The target is GMP/IMP nucleotidase from Pseudomonadota.

Target sequence: MLNWAHIDSVLLDLDGTLLDLHYDNYFWNEFVPARYARNRNLSVTDAKTKLLPRMLELQGTLDWYCVDFWSRELNLDILALKTELRHLIKLRPGARSFLSYLRTQPQRVILATNAHLKSVALKFQQTGLAPLFDRVITSHELGHPKEDQTFWEKFHLLEAFEPKRTLFIDDNLTVLEAAARYGIGHLLCVSRPDLTQPSRTLTGDFTSLAHFDDLLPSDCPRVMR

Starting binder sequence: LSEAWRKRAARLFEELAELFPDEDPWVIADLARDVTDAILDPERGRRRRAERGGKLGAYKFRW

A model of the two together, with the target as the first chain:
Amino acid sequence: MLNWAHIDSVLLDLDGTLLDLHYDNYFWNEFVPARYARNRNLSVTDAKTKLLPRMLELQGTLDWYCVDFWSRELNLDILALKTELRHLIKLRPGARSFLSYLRTQPQRVILATNAHLKSVALKFQQTGLAPLFDRVITSHELGHPKEDQTFWEKFHLLEAFEPKRTLFIDDNLTVLEAAARYGIGHLLCVSRPDLTQPSRTLTGDFTSLAHFDDLLPSDCPRVMR
Amino acid sequence: LSEAWRKRAARLFEELAELFPDEDPWVIADLARDVTDAILDPERGRRRRAERGGKLGAYKFRW
């Protein structure tokens, strides 16, 4: 069980960790190809055949996460399309209770996300999460995704956290491996980032987190989910 | 994913899609990833196949 006395800073991923990853997976894997197909008078299958190799080529790069890049690349207003589906943006069970608990505690709470700031803004508008963080750090602000050591180096210079006394929670194994290599002392891997999909059976060398309630004291009042 | 991996996977996708024009693009994507991993990173390939459950087309991008 996590010992909060050993934690001064809590770093949290957004998509797939605090929010159900279904929104982003559905948006990019299904909704965008359908709109691309309609605008170009293609079948959805033909649109996917055109888009998937671009996505393979860019996976994990800064451009992969960039709303403005994809708007130009696909000639679509990606933010407007994300807004059309905002009803799918949902907190994971227990996420709000966990953040509300942390707000009563001395730890610093920092959102650390690969998401583009325009997407974060929409997600904050939908969920009301913004006041629950001391700081929001994006990959685009630092010019490197969380998968890179340079992200962690620049983030550390900016925020001066103590790595050995830091908890980081994310759903992405490559990101968690990068954080571990940098020296982050406490790492948790979300086991079910997309609630429409089964839990993963493999979380690498990292402790699995199935539900945020597992991180709360047993007598902690539960707040709105 | 290295640039070399990404470029090879994307090119292989395009070649496989031409060979199998009636196939589900997600099946093509999994084939492209599996072959590229077999060449460049077999351990990642084993991990990806485990997450997919062995079925081609089941591993969509995680965004």
């Amino acid at each position: 069980m996590l010992n909060w006395a050993h934690i001064d800073s809590v770093l949290l991923d957004l998509d797939g960790t605090l929010l159900d990853l279904h929104y982003d997976n559905y948006f990019w894997n299904e909704f965008v190809p359908a709109r691309y197909a309609r605008n170009r008078n293609l079948s959805v299958t033909d649109a996917k055949t055109k888009l998937l190799p671009r996505m393979l080529e860019l996976q994990g790069t800064l451009d992969w996460y960039c709303v403005d890049f994809w708007s130009r690349e696909l000639n679509l207003d990606i933010l407007a399309l994300k807004t059309e589906l905002r009803h799918l943006i949902k907190l994971r069970p227990g996420a709000r209770s966990f953040l509300s608990y942390l707000r009563t505690q001395p730890q610093r709470v920092i959102l650390a996300t690969n998401a583009h700031l325009k997407s974060v803004a929409l997600k904050f508008q939908q969920t009301g999460l913004a006041p629950l963080f001391d700081r929001v750090i994006t990959s685009h602000e630092l010019g490197h995704p969380k998968e890179d050591q340079t992200f962690w180096e620049k983030f550390h210079l900016l925020e001066a956290f103590e790595p050995k006394r830091t908890l980081f929670i994310d759903d992405n194994l490559t990101v968690l491996e990068a954080a571990a290599r940098y020296g982050i002392g406490h790492l948790l891997c979300v086991s079910r980032p997309d609630l429409t999909q089964p839990s993963r059976t493999l979380t690498g060398d990292f402790t699995s987190l199935a539900h945020f309630d597992d991180l709360l004291p047993s007598d902690c009042p539960r707040v709105m989910r | 994913l290295s640039e070399a991996w990404r470029k090879r996977a994307a090119r292989l996708f395009e070649e496989l899609a031409e060979l199998f024009p009636d196939e589900d693009p997600w099946v093509i994507a999994d084939l492209a990833r599996d072959v590229t991993d077999a060449i460049l990173d077999p351990e990642r390939g084993r991990r990806r196949r485990a997450e997919r459950g062995g079925k081609l087309g089941a591993y969509k991008f995680r965004w």

All structures and binding outcomes here are computational predictions, and none comes from an experiment.

## Design 1: W26T

If the starting binder undergoes W26T, its complex with the target is predicted to form far less readily. W26, in the binder's second helix, rests against target N29 and L52. With threonine there, the binder cannot be placed reliably on the target. A small polar side chain probably cannot cover the surface that the indole ring does. The starting sequence remains the working design.

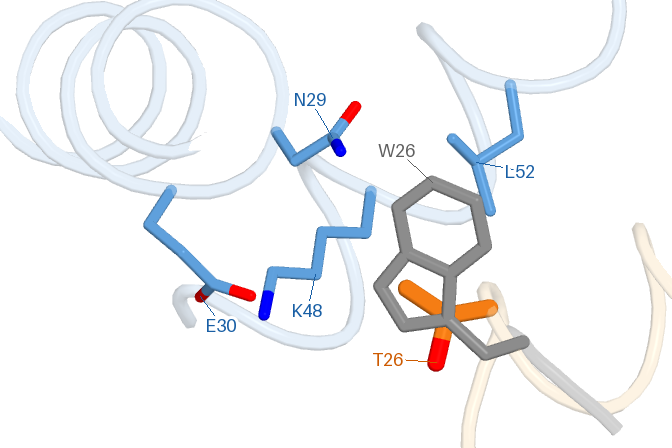
W26T is overlaid on the earlier design's pose, with the old side chain in gray, the new one in orange, and target N29, E30, K48 and L52 in blue. Each close-up shows one of several predicted models, with close polar atoms joined by dashes; the description keeps to bonds found in a majority of the models.

## Design 2: W26I/R47Y

The binder with W26I/R47Y is predicted to underperform the working design by a wide margin. The edits remove both the tryptophan and the third-helix arginine that forms a salt bridge with target E177, and no dependable binding mode emerges. Their effects cannot be separated, though the result fits the idea that position 26 needs more than hydrophobicity alone. Neither is kept.

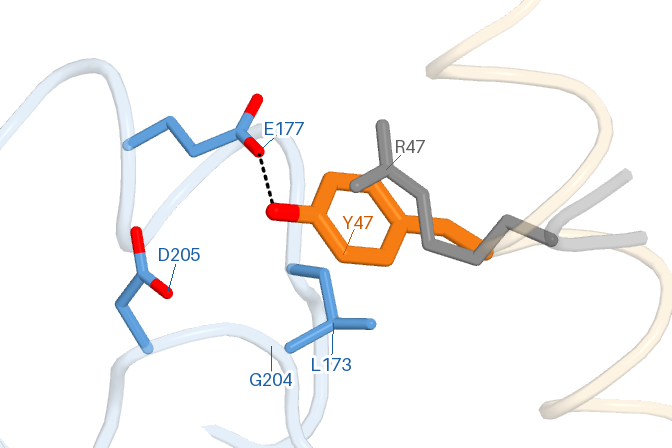
R47Y is shown with target L173, E177, G204 and D205.

## Design 3: L19R/R33H

Against the working design, L19R/R33H is predicted to give a better binder. Position 19, in the binder's first helix, has no lasting target contact before or after. In the second helix, R33 lies against target L56, whereas histidine only grazes target L56 and Q59. Binder F61 also loses its contact with Q59. These contacts do not explain the gain, and neither edit can take sole credit. Both are carried forward.

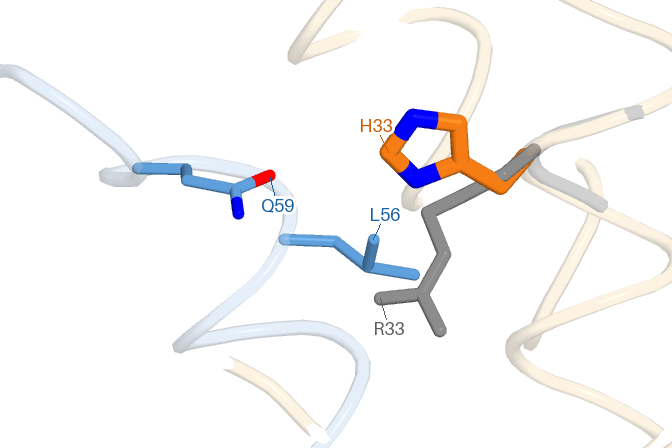
R33H is shown with target L56 and Q59.

## Design 4: R62T

R62T neither helps nor hurts computed binding. R62, in the binder's C-terminal loop, touches target L21 but sits close to the like charge of target R200. Threonine only brushes target L21, N25 and W64. Relief from repulsion may offset the lost packing, or this side chain may simply contribute little. The working design keeps R62.

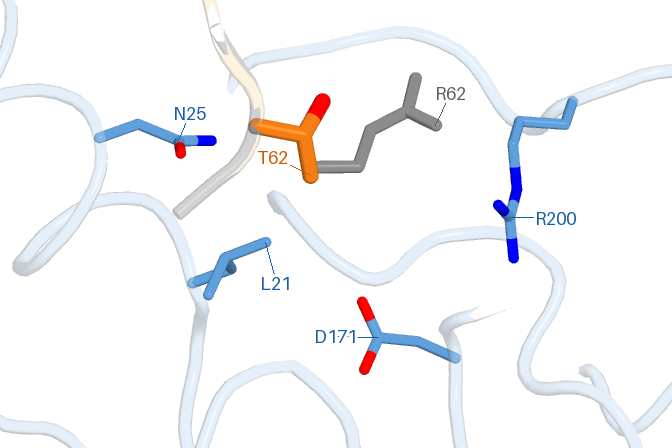
R62T is shown with target L21, N25, D171 and R200.

## Design 5: A10I/F61V

The prediction for A10I/F61V is sharply reduced binding. A10, in the binder's first helix, sits against target P53 and E57. F61, in its terminal loop, nestles among target L52, M55, L56 and W64 and makes a backbone hydrogen bond to target N29. The variant's placement is too uncertain to show new contacts. Isoleucine may crowd a close approach between helices, valine may underfill the hydrophobic patch, or both. The pair is dropped.

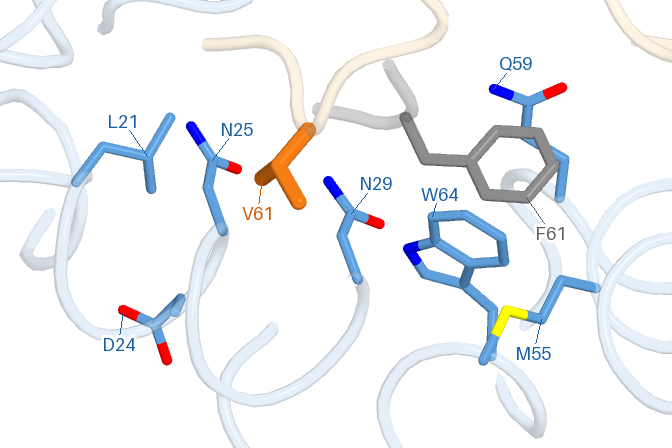
F61V is overlaid on the earlier design's pose, among target residues including N29, M55, Q59 and W64.

## Design 6: F13Y

With F13Y in place, the modelled binder falls far short of the working design. F13, in the binder's first helix, lies across target T49, L52, P53 and L56. Tyrosine retains only L52 and P53, and a new contact between binder W5 and target L56 does not make up the loss. The added hydroxyl probably fits poorly against this largely nonpolar surface and shifts the ring. F13 stays.

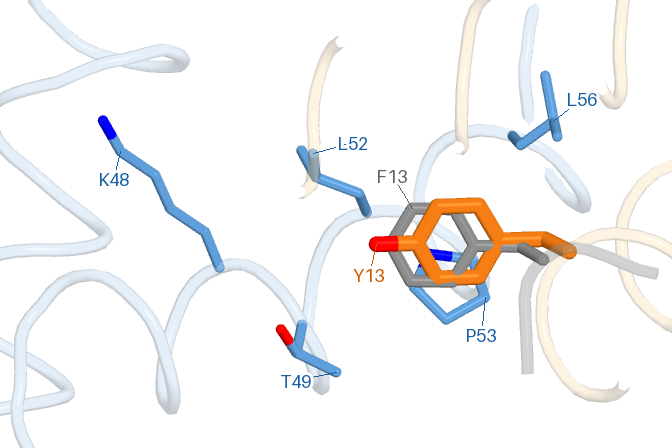
F13Y is shown with target K48, T49, L52, P53 and L56.

## Design 7: K55R

If the binder takes K55R, the complex is expected to form about as readily as before. Neither side chain engages the target steadily from this loop position. The edit also preserves the positive charge, so little effect is chemically reasonable. It is not adopted.

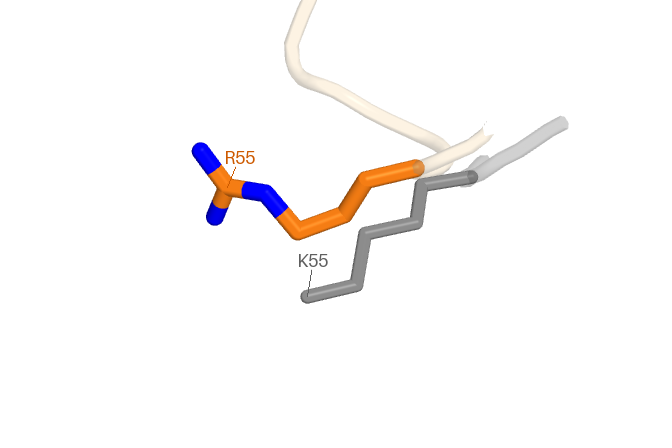
K55R is shown with no target residue near enough to draw.

## Design 8: L1M/F61L

The binder with L1M/F61L roughly matches the working design in predicted binding. At the binder's N-terminus, methionine touches target Q59 just as leucine does. L61 keeps the backbone hydrogen bond to target N29 and the contacts with target L52, M55 and W64, but no longer reaches L56. Meanwhile, binder W63 picks up target W70.

An aromatic ring therefore seems dispensable at position 61, at least alongside M1. Leucine reaches further than valine, which might explain the contrast with design 5, but A10I clouds that comparison. Neither edit is kept.

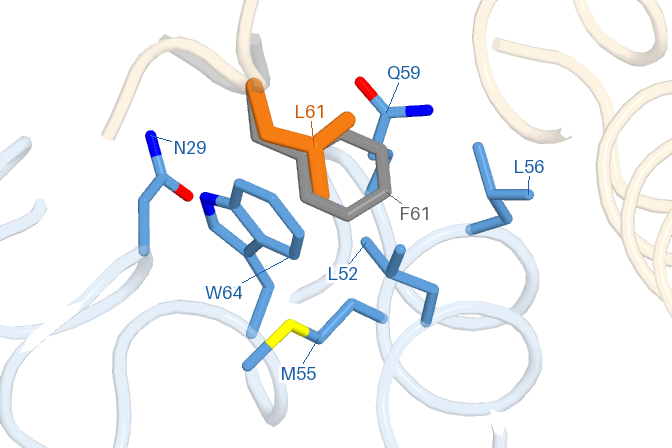
F61L is shown with target N29, L52, M55, L56, Q59 and W64.

## Design 9: H33Q

Against the working design, H33Q is predicted to make a stronger binder. Where histidine skims target L56 and Q59, glutamine settles against L56. Its flexible chain may present methylene groups to the leucine more easily than a rigid ring can, while leaving the amide exposed to water. The original arginine also reaches L56, so that contact may be only part of the explanation. H33Q joins L19R in the working design.

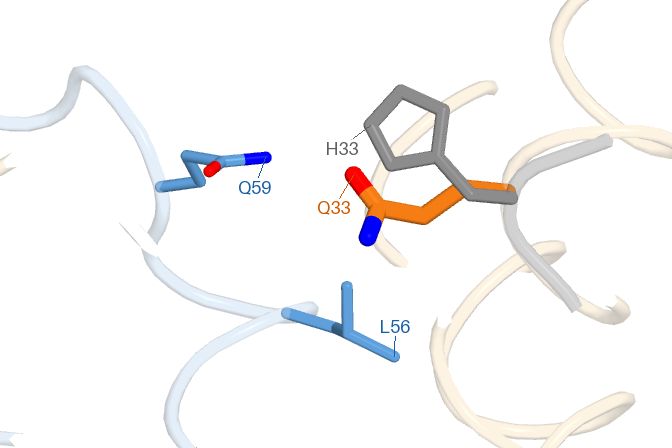
H33Q is shown with target L56 and Q59.

## Design 10: L12A

L12A helps computed binding. Neither leucine nor alanine makes a persistent target contact from this position in the binder's first helix, so direct contacts offer no explanation. Alanine favors helices, and its smaller size could alter how this helix sits within the binder, but that is conjecture. The edit is carried forward.

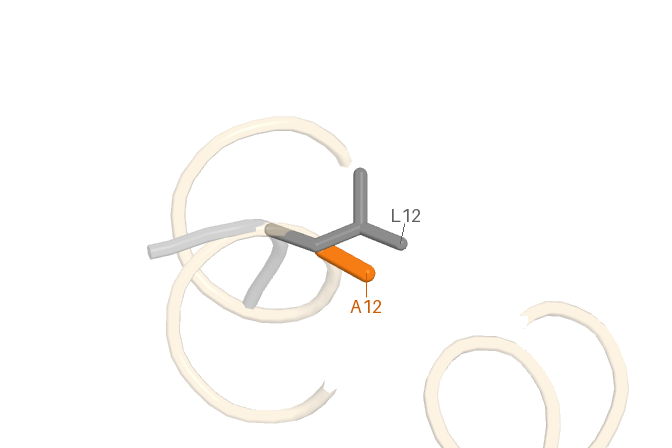
L12A is shown with no target residue near enough to draw.

## Design 11: R6V

For R6V, the prediction is much weaker binding. From the binder's first helix, R6 hydrogen-bonds to the backbone of target E57 and runs along E57, L58, Q59 and T61. Valine touches only E57 and has no side-chain hydrogen-bond donor.

Binder A9 also loses target L56, and binder A10 loses target P53 and E57, although binder F61 regains Q59. The spread of these losses suggests that arginine holds this end of the helix against the target. R6 stays.

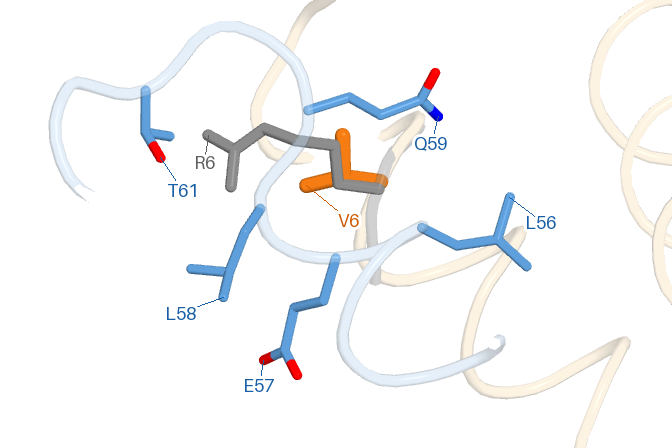
R6V is shown with target L56, E57, L58, Q59 and T61.

## Design 12: L56R/K60R

With L56R/K60R in its terminal loop, the binder is predicted to perform about as well as the working design. Binder position 56 has no stable target contact with either residue, and R60 preserves the salt bridge that K60 makes with target E30.

Elsewhere, binder F61 gains target Q59, while binder R6, A9 and R47 lose target Q59, L56 and L173, respectively. These shifts appear to have little net effect. The working design is unchanged.

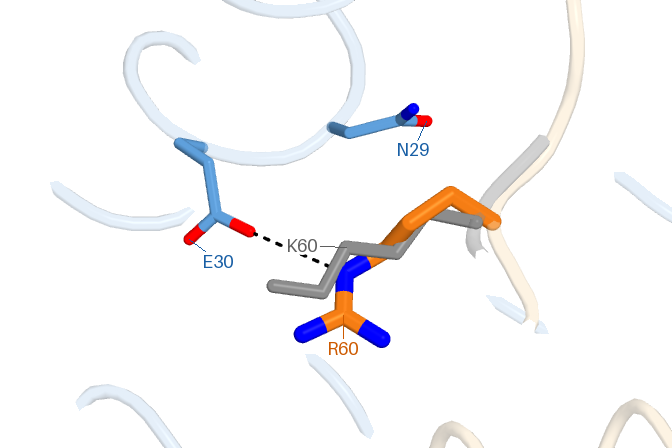
K60R is shown with target N29 and E30.

## Design 13: W26K/W63V

If the binder undergoes W26K/W63V, the complex is predicted to form much less readily. Binder W26 normally covers target N29 and L52. The C-terminal W63 fits against target D24, W28, M55 and W64, hydrogen-bonds to target N29, and bonds through its backbone to target N25.

Without the two tryptophans, no reliable bound arrangement is found, plausibly because so much aromatic surface is gone. Replacing W26 alone is already very costly in design 1, so the share due to W63V is unknown. Both edits are dropped.

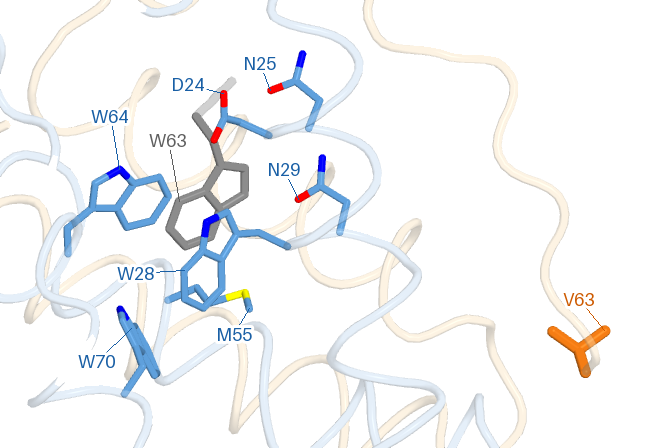
W63V is overlaid on the earlier design's pose, with target D24, N25, W28, N29, M55, W64 and W70.

## Design 14: A9D

The binder with A9D is predicted to trail the working design badly. Aspartate still meets target L56 from the binder's first helix, as alanine does, but binder L1 loses target Q59. The likely cost is chemical: a carboxylate pressed against leucine sheds water without gaining a polar partner. A9 stays.

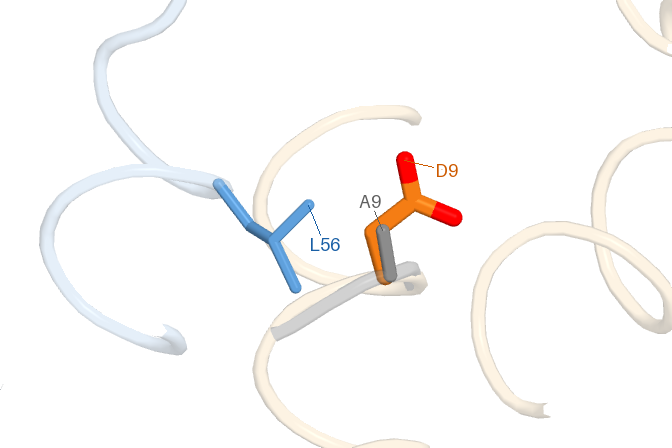
A9D is shown with target L56.

## Design 15: V35I

Against the working design, V35I is predicted to leave binding essentially unchanged. Neither residue holds a target contact from this position in the binder's second helix, and the extra carbon seems easily accommodated. The edit is not adopted.

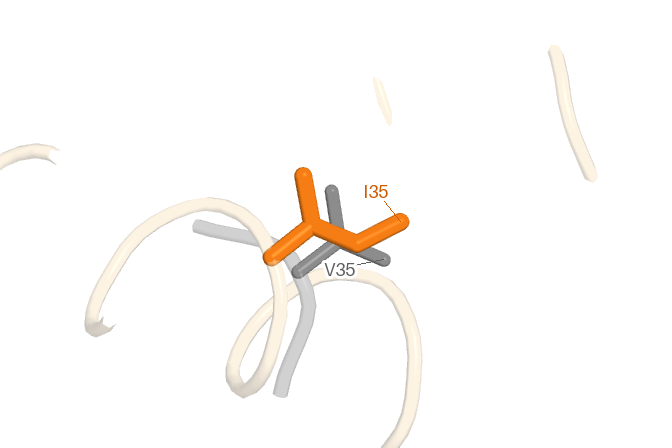
V35I is shown with no target residue near enough to draw.

## The resulting binder

The best overall is design 10, which carries L12A/L19R/R33Q relative to the start. It ranks far above the starting binder in predicted binding, and its interface is modelled with confidence.

Final sequence: LSEAWRKRAARAFEELAERFPDEDPWVIADLAQDVTDAILDPERGRRRRAERGGKLGAYKFRW

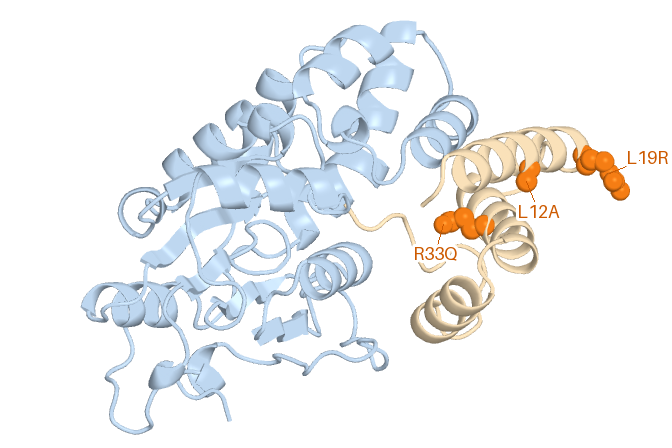
The whole final complex shows the target in pale blue and the binder in pale orange, with the side chains of L12A/L19R/R33Q as orange spheres.

## What this target wants from a binder

The predictions favor close, mostly nonpolar coverage of the target helix bearing L52, P53, M55 and L56, with hydrogen bonds at the edges. Single edits give the clearest support for a long hydrogen-bond donor at binder R6, a small uncharged residue at A9, a nonpolar ring at F13 and a large aromatic at W26. At position 33, glutamine is preferred to histidine.

In the binder's terminal loop, the models favor retaining a sizeable hydrophobe at position 61, either phenylalanine or leucine, and either lysine or arginine at position 60 opposite target E30. Binder A10 and W63 are worth preserving for their contacts, though neither is tested alone. Binder A12 and R19 belong to the best design without steadily touching the target, and only A12 has an isolated benefit. Positions 35, 55, 56 and 62 tolerate the edits tried.

The predictions argue against shortening R6 to valine, placing an acid at position 9, adding a hydroxyl to F13 or giving up W26.